# Fitting a Helical Minibinder to a UspA Domain

A phenylalanine sits in a loop of our target, a UspA domain-containing protein from Thermodesulfobium. It is the only aromatic residue of the site, and just beyond it runs a helix that mixes isoleucines with charged side chains.

Here is the target: MARKKNVFVVLKDTKQNQAKLIKETRNYVATNNIEKVYLLKIIDRSEDLGVFNPEAEEIIVTRAESEISKFMNELGQIDCQVEGIVKIGSYHDRIEELAKKFDPEAIIVQSSKLSGIKRIFLGNTASDVINNAHCPVIVVGS

And here is our starting minibinder, 63 residues long: NRKRLLRKAKKANKKFEKALKVLIKMYRETENSDPELAESIFEALRKASGAVYMTYKIIEDLQ

The predicted pose of the binder on its target:
């Protein structure tokens, strides 16, 4: 099956206002003739996942799936396919694996910090994506 | 000494597991009846789950 022209949108923190991320996603899709958006929720095993408790894992994964569904509803109707992906593991490894598989045109991430002190305010997740990306990375302010 | 550290890591891991089990019960009791409280419990649950994982990794490294 032919690869669609696609972009990754990385969801990190459910407490963040996602209006800017939604707006940037819609603008990027329209401007770049994107055919598919992958909404990525990465559950970092070192921070969030109870690997040795199946019920905790179920709760955390179910929540991640709900967060993706909420983003899809708020994103609304756009002229492309939208697919959610939940992965467990490090942000670097999971995004690299997905990027090799789907070859995205760009990766859109949201910074959860103020813009005064760059790397510290981007957070570890955004910094890891920026430092290791093989395609353009678009950082959206909070 | 690695043997002493291993015993301490196992003890810490077990304590985090007990805390996680309590937080899971609290979450299930509140997820439908008190969503705001359940949100706070979820955050604690997530962190406790991570602590169980991290202390397990320390145990693996010491063996």
């Amino acid at each position: 099956m032919a690869r669609k022209k696609n972009v990754f949108v990385v969801l990190k923190d459910t407490k963040q206002n996602q209006a800017k991320l939604i707006k940037e996603t819609r603008n990027y899709v329209a401007t770049n003739n994107i055919e598919k958006v992958y909404l990525l929720k990465i559950i970092d095993r070192s921070e969030d996942l109870g690997v040795f408790n199946p019920e905790a894992e179920e709760i955390i994964v179910t929540r991640a799936e709900s967060e993706i569904s909420k983003f899809m509803n708020e994103l609304g109707q756009i002229d492309c396919q939208v697919e959610g992906i939940v992965k467990i593991g490090s942000y670097h490894d999971r995004i690299e694996e997905l990027a090799k598989k789907f070859d995205p045109e760009a990766i859109i991430v949201q910074s959860s910090k103020l813009s005064g002190i760059k790397r510290i305010f981007l957070g570890n997740t955004a910094s890891d994506v920026i430092n290791n990306a093989h395609c353009p990375v678009i950082v959206v302010g909070s | 000494n690695r043997k002493r550290l291993l015993r301490k890591a196992k003890k810490a891991n077990k304590k985090f597991e007990k805390a996680l089990k309590v937080l899971i019960k609290m979450y299930r009791e509140t997820e439908n009846s008190d969503p705001e409280l359940a949100e706070s419990i979820f955050e604690a649950l997530r962190k406790a789950s991570g602590a169980v994982y991290m202390t397990y990794k320390i145990i693996e490294d010491l063996q």

That phenylalanine is the target's Phe52. The binder's first helix lies mainly against the target helix, around Glu55 and Ile59, while its second reaches from the target's Arg63 across to the loop. All the structures and binding outcomes we discuss are computed predictions, not measured results. Each trial makes substitutions in the parent sequence, meaning the best design so far.

## Where the target's loop meets its helix

Trial 1 changes the binder's Lys21 to Asp, Glu39 to Asp, Arg46 to Phe and Ser49 to Asp. Lys21 has no lasting partner, Glu39 and Arg46 form salt bridges with the target's Arg63 and Asp48 respectively, and Ser49 hydrogen-bonds to the target backbone at Gly50.

The combination is expected to help, and it becomes the parent sequence. Asp49 pairs with the target's Arg45 and hydrogen-bonds to its backbone at Phe52 and Asn53, while Phe46 lies against the target's Ile43, Arg45 and Ile60. Asp39 keeps its salt bridge, and Asp21 grazes the target's Asn53. Anchoring the loop and covering nonpolar surface may both contribute, but we cannot divide the credit.

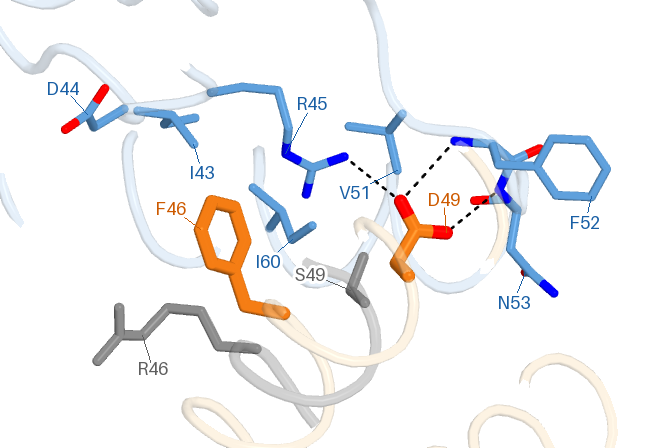
Binder Ser49 to Asp and Arg46 to Phe near target Arg45, Phe52 and Ile60, with old side chains gray, new ones orange and target residues blue. In every panel, a dashed line is a polar contact in that particular model; the discussion ignores those that don't recur across predictions.

Trial 2 trims the binder's Ile24 to Val, on the first helix, where the isoleucine now rests against the target's Glu55.

This is predicted to be helpful, so we carry it forward. Valine touches the target's Glu55, Ala56 and Ile59, and nearby the binder's Asp21 gains a hydrogen bond to target Asn53, although binder Phe46 loses target Arg45. Perhaps the smaller side chain lets the helices settle together more comfortably.

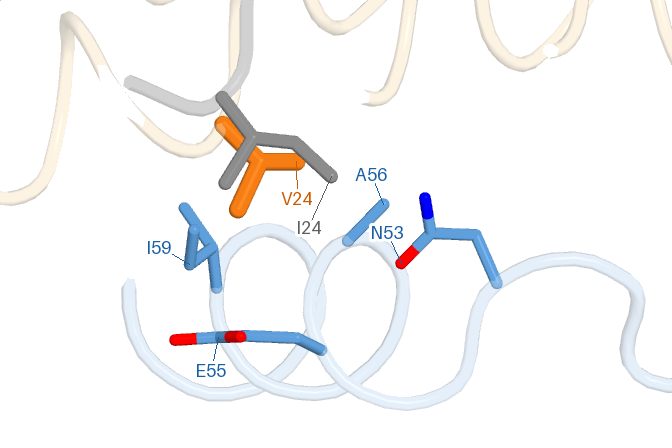
Binder Ile24 to Val beside target Glu55, Ala56 and Ile59.

Trial 3 takes the binder's Tyr27 to Trp, Phe42 to Leu, Tyr53 to His and Glu60 to Tyr. Tyr27 and Phe42 both contact the target's Ile59 and Arg63, with Phe42 also covering its Ile60. Tyr53 lies against the target's Arg45 and Phe52, and Glu60 has no regular partner.

The set is expected to hurt badly and is dropped. The binder can no longer be placed reliably, so there are no new contacts to inspect. Reshaping several aromatic side chains at once plausibly spoils the fit.

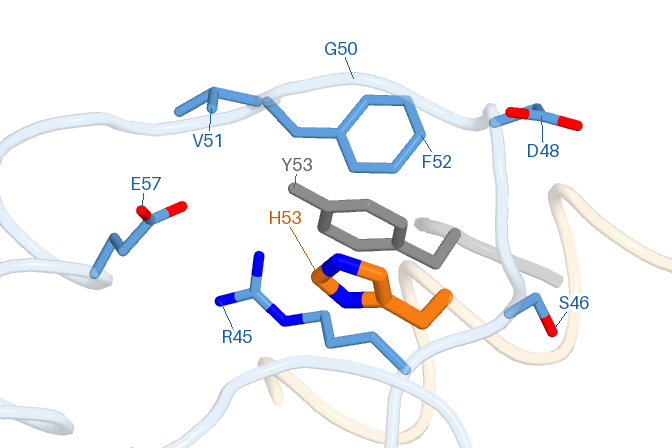
Binder Tyr53 to His near target Arg45, Gly50 and Phe52.

## Around the target's Arg63 and the interface rim

In trial 4 we change the binder's Tyr27 to Leu. This first-helix tyrosine leans on the target's Ile59 and hydrogen-bonds to its Arg63.

Leucine is predicted to be harmful, and tyrosine stays. The new side chain still reaches the target's Ile59 but makes no bond to Arg63. A likely reading is that a branched aliphatic group fills this space less well than a broad, flat ring.

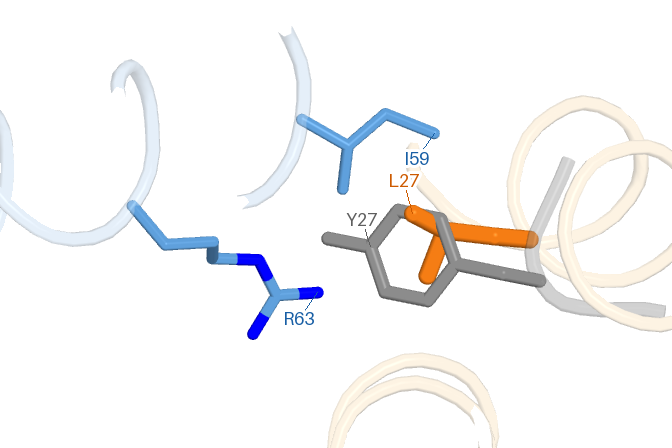
Binder Tyr27 to Leu beside target Ile59 and Arg63.

Trial 5 changes Glu17 to Arg on the binder's first helix and Met54 to Lys on its second. Neither old residue touches the target consistently.

Together they are expected to help, and both join the parent sequence. Neither new side chain finds a lasting partner, though the binder's Tyr53 gains a hydrogen bond to the target backbone at Phe52. Direct contacts do not explain the gain; added positive charge may suit this rather acidic site.

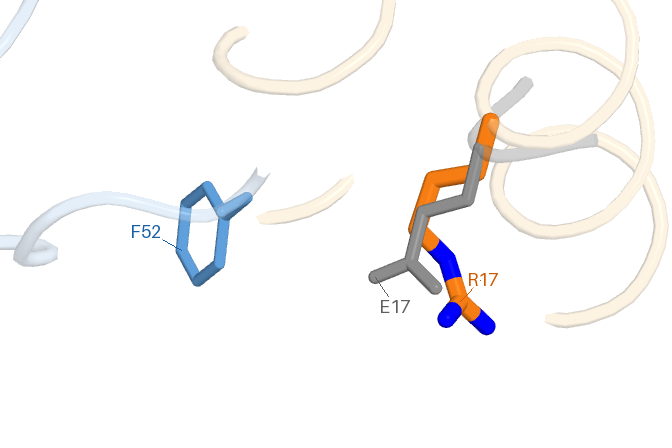
Binder Glu17 to Arg, shown with target Phe52.

Trial 6 works along the binder's second helix: Asp39 to Thr, Phe42 to Met, Leu45 to Thr and Val52 to Met. Asp39 pairs with the target's Arg63, Phe42 and Leu45 cover the target's Ile59 and Ile60, and Val52 meets the target's Phe52.

The prediction is that this is very harmful, so we discard it. No dependable bound arrangement emerges. Removing a charge partner while disturbing the cover over the isoleucines is probably too much to absorb.

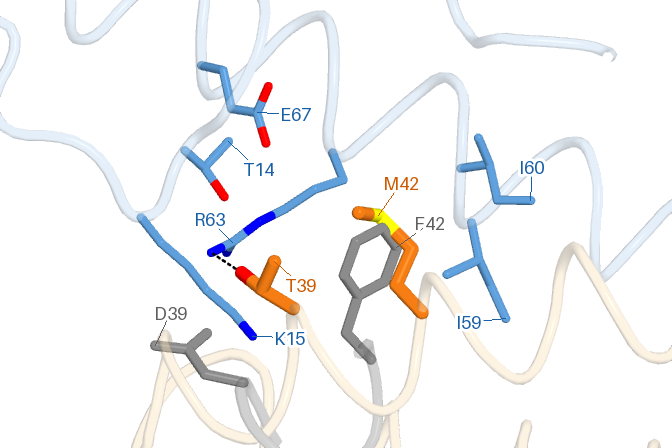
Binder Phe42 to Met and Asp39 to Thr near target Ile59, Ile60 and Arg63.

Trial 7 changes the binder's Tyr27 to Phe. The tyrosine lies against the target's Ile59 and Arg63, hydrogen-bonding to the latter.

This substitution is predicted to be harmless, with no clear benefit, and the parent sequence keeps tyrosine. Phenylalanine retains only the contact with target Ile59. Since leucine also loses the hydrogen bond and fares worse, we can infer that the ring matters more than the hydroxyl.

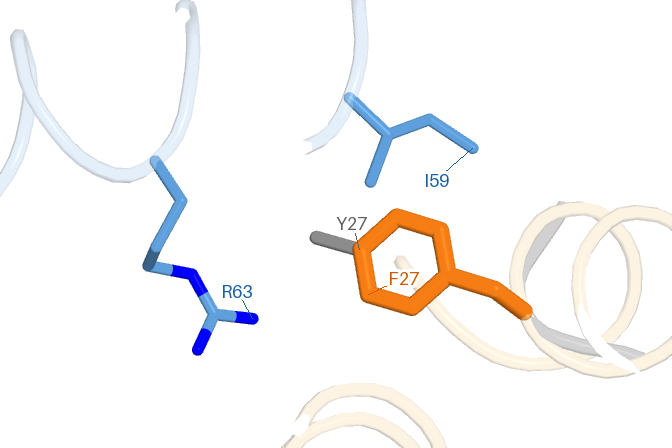
Binder Tyr27 to Phe beside target Ile59 and Arg63.

Trial 8 shortens the binder's Glu43 to Asp, at a second-helix position that forms a salt bridge with the target's Lys15.

It is expected neither to help nor to hurt, and glutamate remains. Aspartate makes the same bridge, presumably because the flexible lysine accommodates either length.

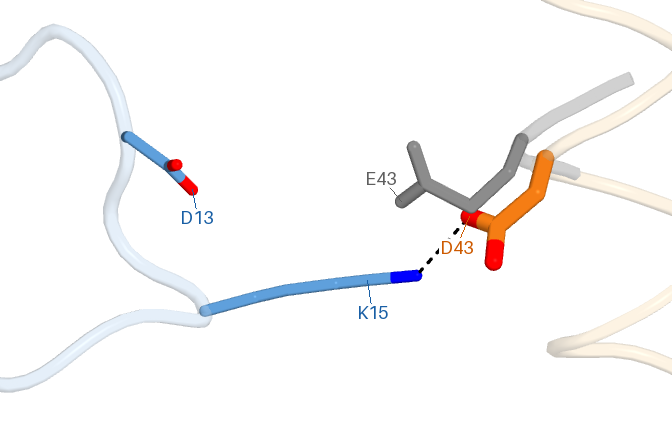
Binder Glu43 to Asp near target Asp13 and Lys15.

## The target loop around Glu47

Trial 9 changes Tyr56 to Ala and Glu60 to Lys, near the end of the binder's second helix. Tyr56 rests on the target's Leu49 and Phe52, while Glu60 only brushes that leucine.

The pair is predicted to be helpful and enters the parent sequence. The binder's new Ala56 still touches target Phe52, and Lys60 forms a salt bridge with target Glu47. Reversing the charge probably suits this acidic stretch, and the smaller neighbour may give the loop room, but neither is tested alone.

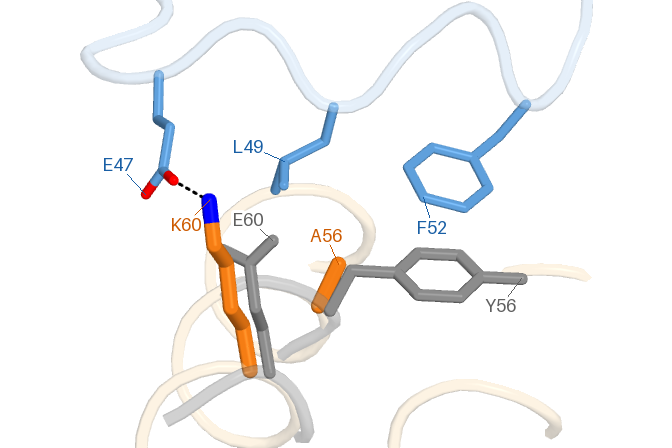
Binder Tyr56 to Ala and Glu60 to Lys near target Glu47, Leu49 and Phe52.

## The face of the target helix

Trial 10 takes the binder's Val24 to Lys and Phe42 to Ile. The valine sits against the target's Glu55, Ala56 and Ile59, and the phenylalanine against its Ile59, Ile60 and Arg63.

These substitutions are expected to hurt severely, and we leave them behind. The variant has no trustworthy placement. A long, charged side chain may fit poorly in valine's space, and isoleucine may lack the ring's reach.

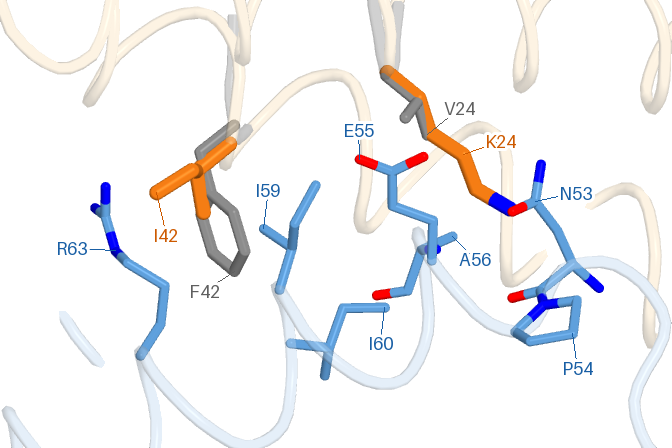
Binder Val24 to Lys and Phe42 to Ile, laid onto the parent's pose near target Ala56, Ile59 and Ile60.

Trial 11 changes the binder's Val24 to Ala, Arg28 to Tyr, Ala38 to Pro and Lys60 to Tyr. Val24 nestles against the target helix, Arg28 bridges to target Glu55 and Glu58, Ala38 skims target Arg63, and Lys60 pairs with target Glu47.

Predicted to be strongly harmful, the set is not kept. Ala24 scarcely reaches the target, Tyr28 touches target Glu55 and Ile59 without salt bridges, and Tyr60 finds no partner. Pro38 still skims the arginine but may strain its own helix. Lost charge pairs and looser packing could both contribute.

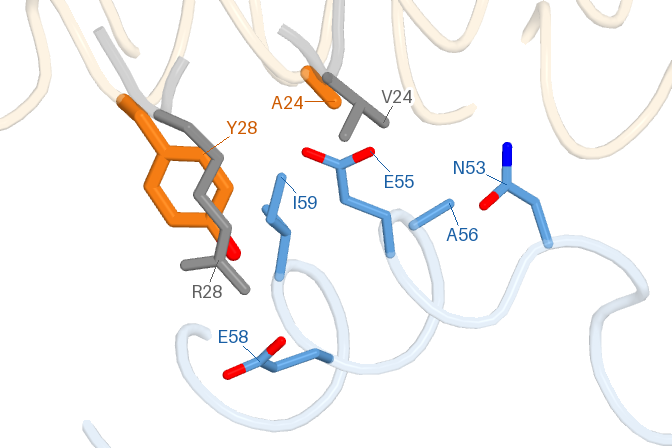
Binder Arg28 to Tyr and Val24 to Ala near target Glu55, Glu58 and Ile59.

Trial 12 takes the binder's Arg17 to Ser, Arg28 to Lys, Leu45 to Phe and Phe46 to Ile. Arg17 grazes target Phe52, Arg28 pairs with target Glu55 and Glu58, Leu45 covers target Ile59 and Ile60, and Phe46 meets that same Ile60.

This is expected to hurt, so the parent sequence stands. Ser17 makes no lasting contact, and Lys28 bridges only to target Glu55. Phe45 and Ile46 keep their isoleucine partners, with Phe45 adding target Ala56, but binder Val24 loses target Ile59. Lysine may span the glutamates less well than arginine, or the new ring may crowd its neighbours.

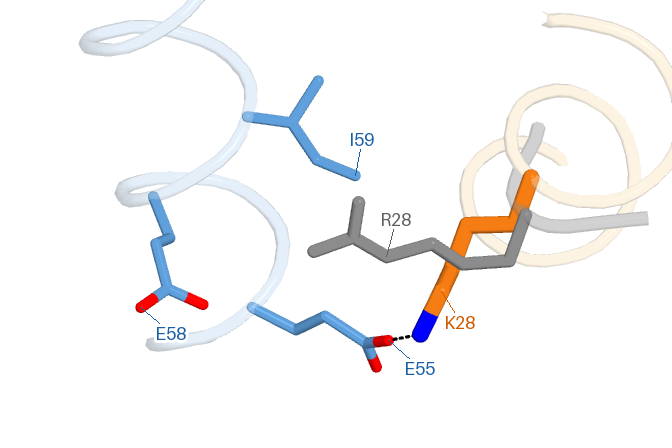
Binder Arg28 to Lys beside target Glu55, Glu58 and Ile59.

## Across the target's loop and helix

Trial 13 changes the binder's Tyr27 to Phe, Arg28 to Lys, Asp49 to Tyr and Tyr53 to Arg. Tyr27 and Arg28 engage the target helix, and Asp49 pairs with target Arg45. Tyr53 lies among the target's Arg45, Leu49 and Phe52, hydrogen-bonding to that arginine and to the Gly50 backbone.

The combination is predicted to be harmful and is set aside. There are new interactions: Tyr49 hydrogen-bonds to target Glu57, and Arg53 pairs with target Asp44. Apparently they do not make up for the losses, which include the salt bridges to the target's Arg45 and Glu58.

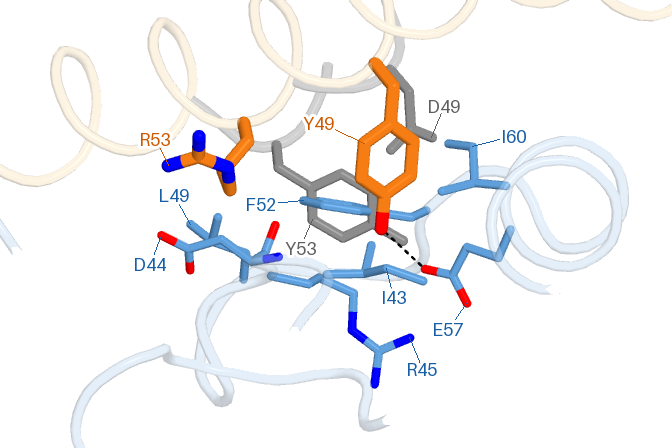
Binder Tyr53 to Arg and Asp49 to Tyr near target Asp44, Arg45, Phe52 and Glu57.

Trial 14 takes the binder's Phe42 to Gln, Ala56 to Gly, Lys57 to Arg and Lys60 to Met. Phe42 covers the target's Ile59, Ile60 and Arg63, the alanine touches target Phe52, and both lysines pair with target Glu47.

We expect this to hurt greatly, and none of it is retained. Gln42 misses target Ile60, Gly56 loses target Phe52, and the bridges to target Glu47 disappear, although Met60 finds target Asp48 and Leu49. Thinner nonpolar cover, lost charge pairing and a more flexible helix are all plausible causes.

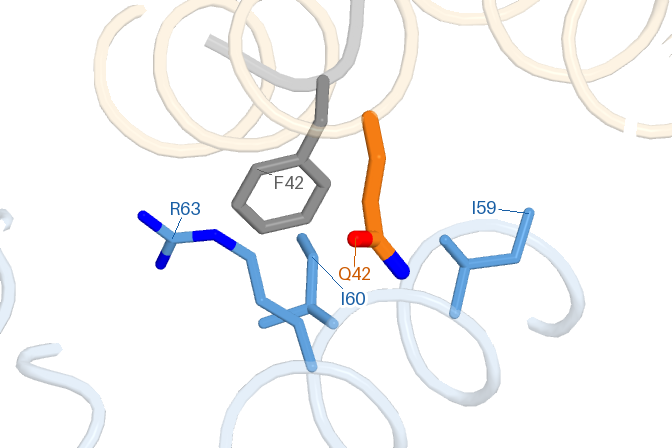
Binder Phe42 to Gln beside target Ile59, Ile60 and Arg63.

Trial 15 enlarges the binder's Val24 to Tyr, Asp39 to Glu, Glu43 to Tyr and Val52 to Phe. In that order, the old residues meet the target's helix around Ala56, its Arg63, its Lys15 and its Phe52.

The result is predicted to be very harmful, leaving the parent sequence unchanged. Tyr24 touches only target Glu55, and Tyr43 meets the lysine without a salt bridge, while the other new residues keep their partners. The binder's Leu20 also loses target Ala56, suggesting that added bulk pushes the helices apart.

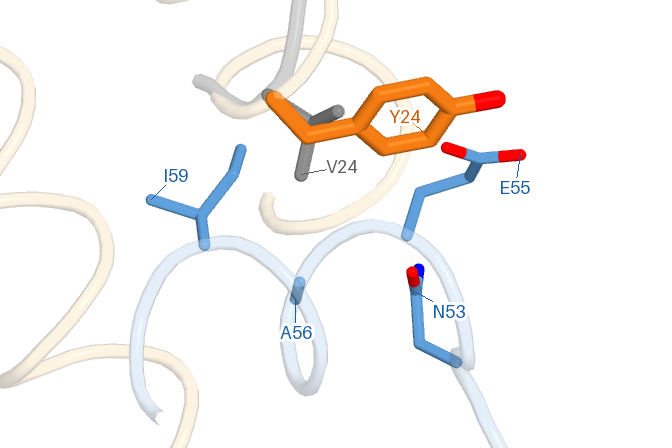
Binder Val24 to Tyr near target Glu55, Ala56 and Ile59.

Trial 16 changes the binder's Leu20 to Pro and Leu45 to Lys. The first leucine rests on the target's Asn53 and Ala56, the second on its Ile59 and Ile60.

This pair is expected to hurt badly, and both leucines stay. No reliable complex is predicted. Proline may disrupt the first helix, while lysine would put a charge against nonpolar surface; either could be responsible.

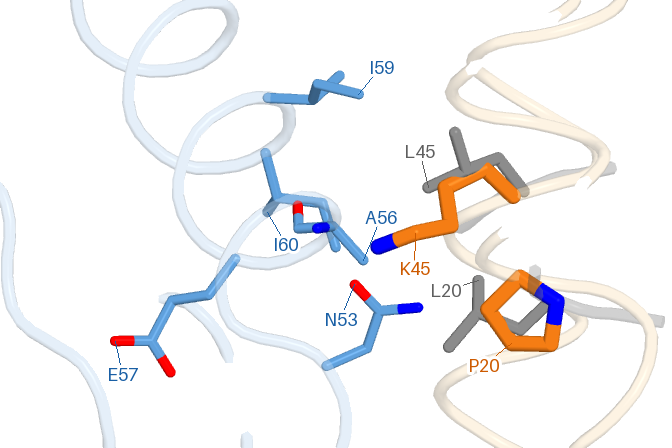
Binder Leu45 to Lys and Leu20 to Pro, laid onto the parent's pose near target Asn53, Ala56, Ile59 and Ile60.

Trial 17 takes the binder's Tyr27 to Phe and Tyr53 to Leu. Tyr27 contacts target Ile59 and Arg63, while Tyr53 nestles into the target loop, hydrogen-bonding to Arg45 and the Gly50 backbone.

The pair is predicted to be harmful and is not adopted. Phe27 still touches its neighbours, and Leu53 meets target Arg45 and Phe52, but the hydrogen bonds and the contact with target Leu49 are gone. Because Tyr27 to Phe alone appears harmless in an earlier parent sequence, losing Tyr53 is the likelier cause.

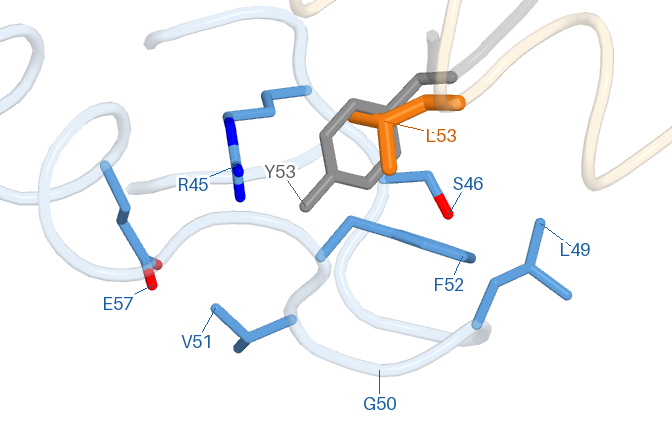
Binder Tyr53 to Leu near target Arg45, Leu49, Gly50 and Phe52.

## The whole interface

The best design overall is the parent sequence established in trial 9: NRKRLLRKAKKANKKFRKALDVLVKMYRETENSDPELADSIFEALFKADGAVYKTAKIIKDLQ

It carries Arg17, Asp21, Val24, Asp39, Phe46, Asp49, Lys54, Ala56 and Lys60 in place of the starting residues. Together these are expected to help greatly, and the interface is modelled with confidence.

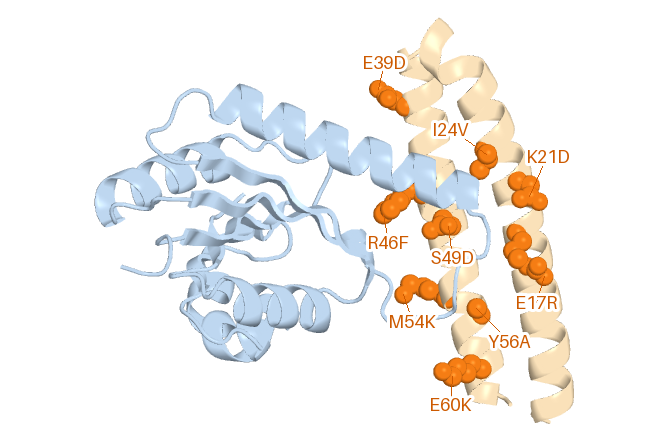
The final complex, with the target pale blue, the binder pale orange and side chains that differ from the start as orange spheres.

So what does this target want? Over its helix, around Ala56, Ile59 and Ile60, the predictions favor a fitted nonpolar surface from the binder's Leu20, Val24, Phe42, Leu45 and Phe46, with tyrosine or phenylalanine at position 27. Single substitutions support the choices at 24 and 27; the rest we infer from grouped changes.

Along the target loop, they favor an aspartate at binder position 49 facing target Arg45, a hydrogen-bonding tyrosine at 53, and compact side chains at 52 and 56 beside target Phe52. Around the rim they favor opposite charges: binder Arg28 for target Glu55 and Glu58, acids at binder positions 39 and 43 for target Arg63 and Lys15, and lysines at binder positions 57 and 60 for target Glu47.

The predictions disfavor combinations that replace the binder's Phe42, put bulk or charge at position 24, make position 45 polar, strip away these salt bridges or introduce proline into the helices.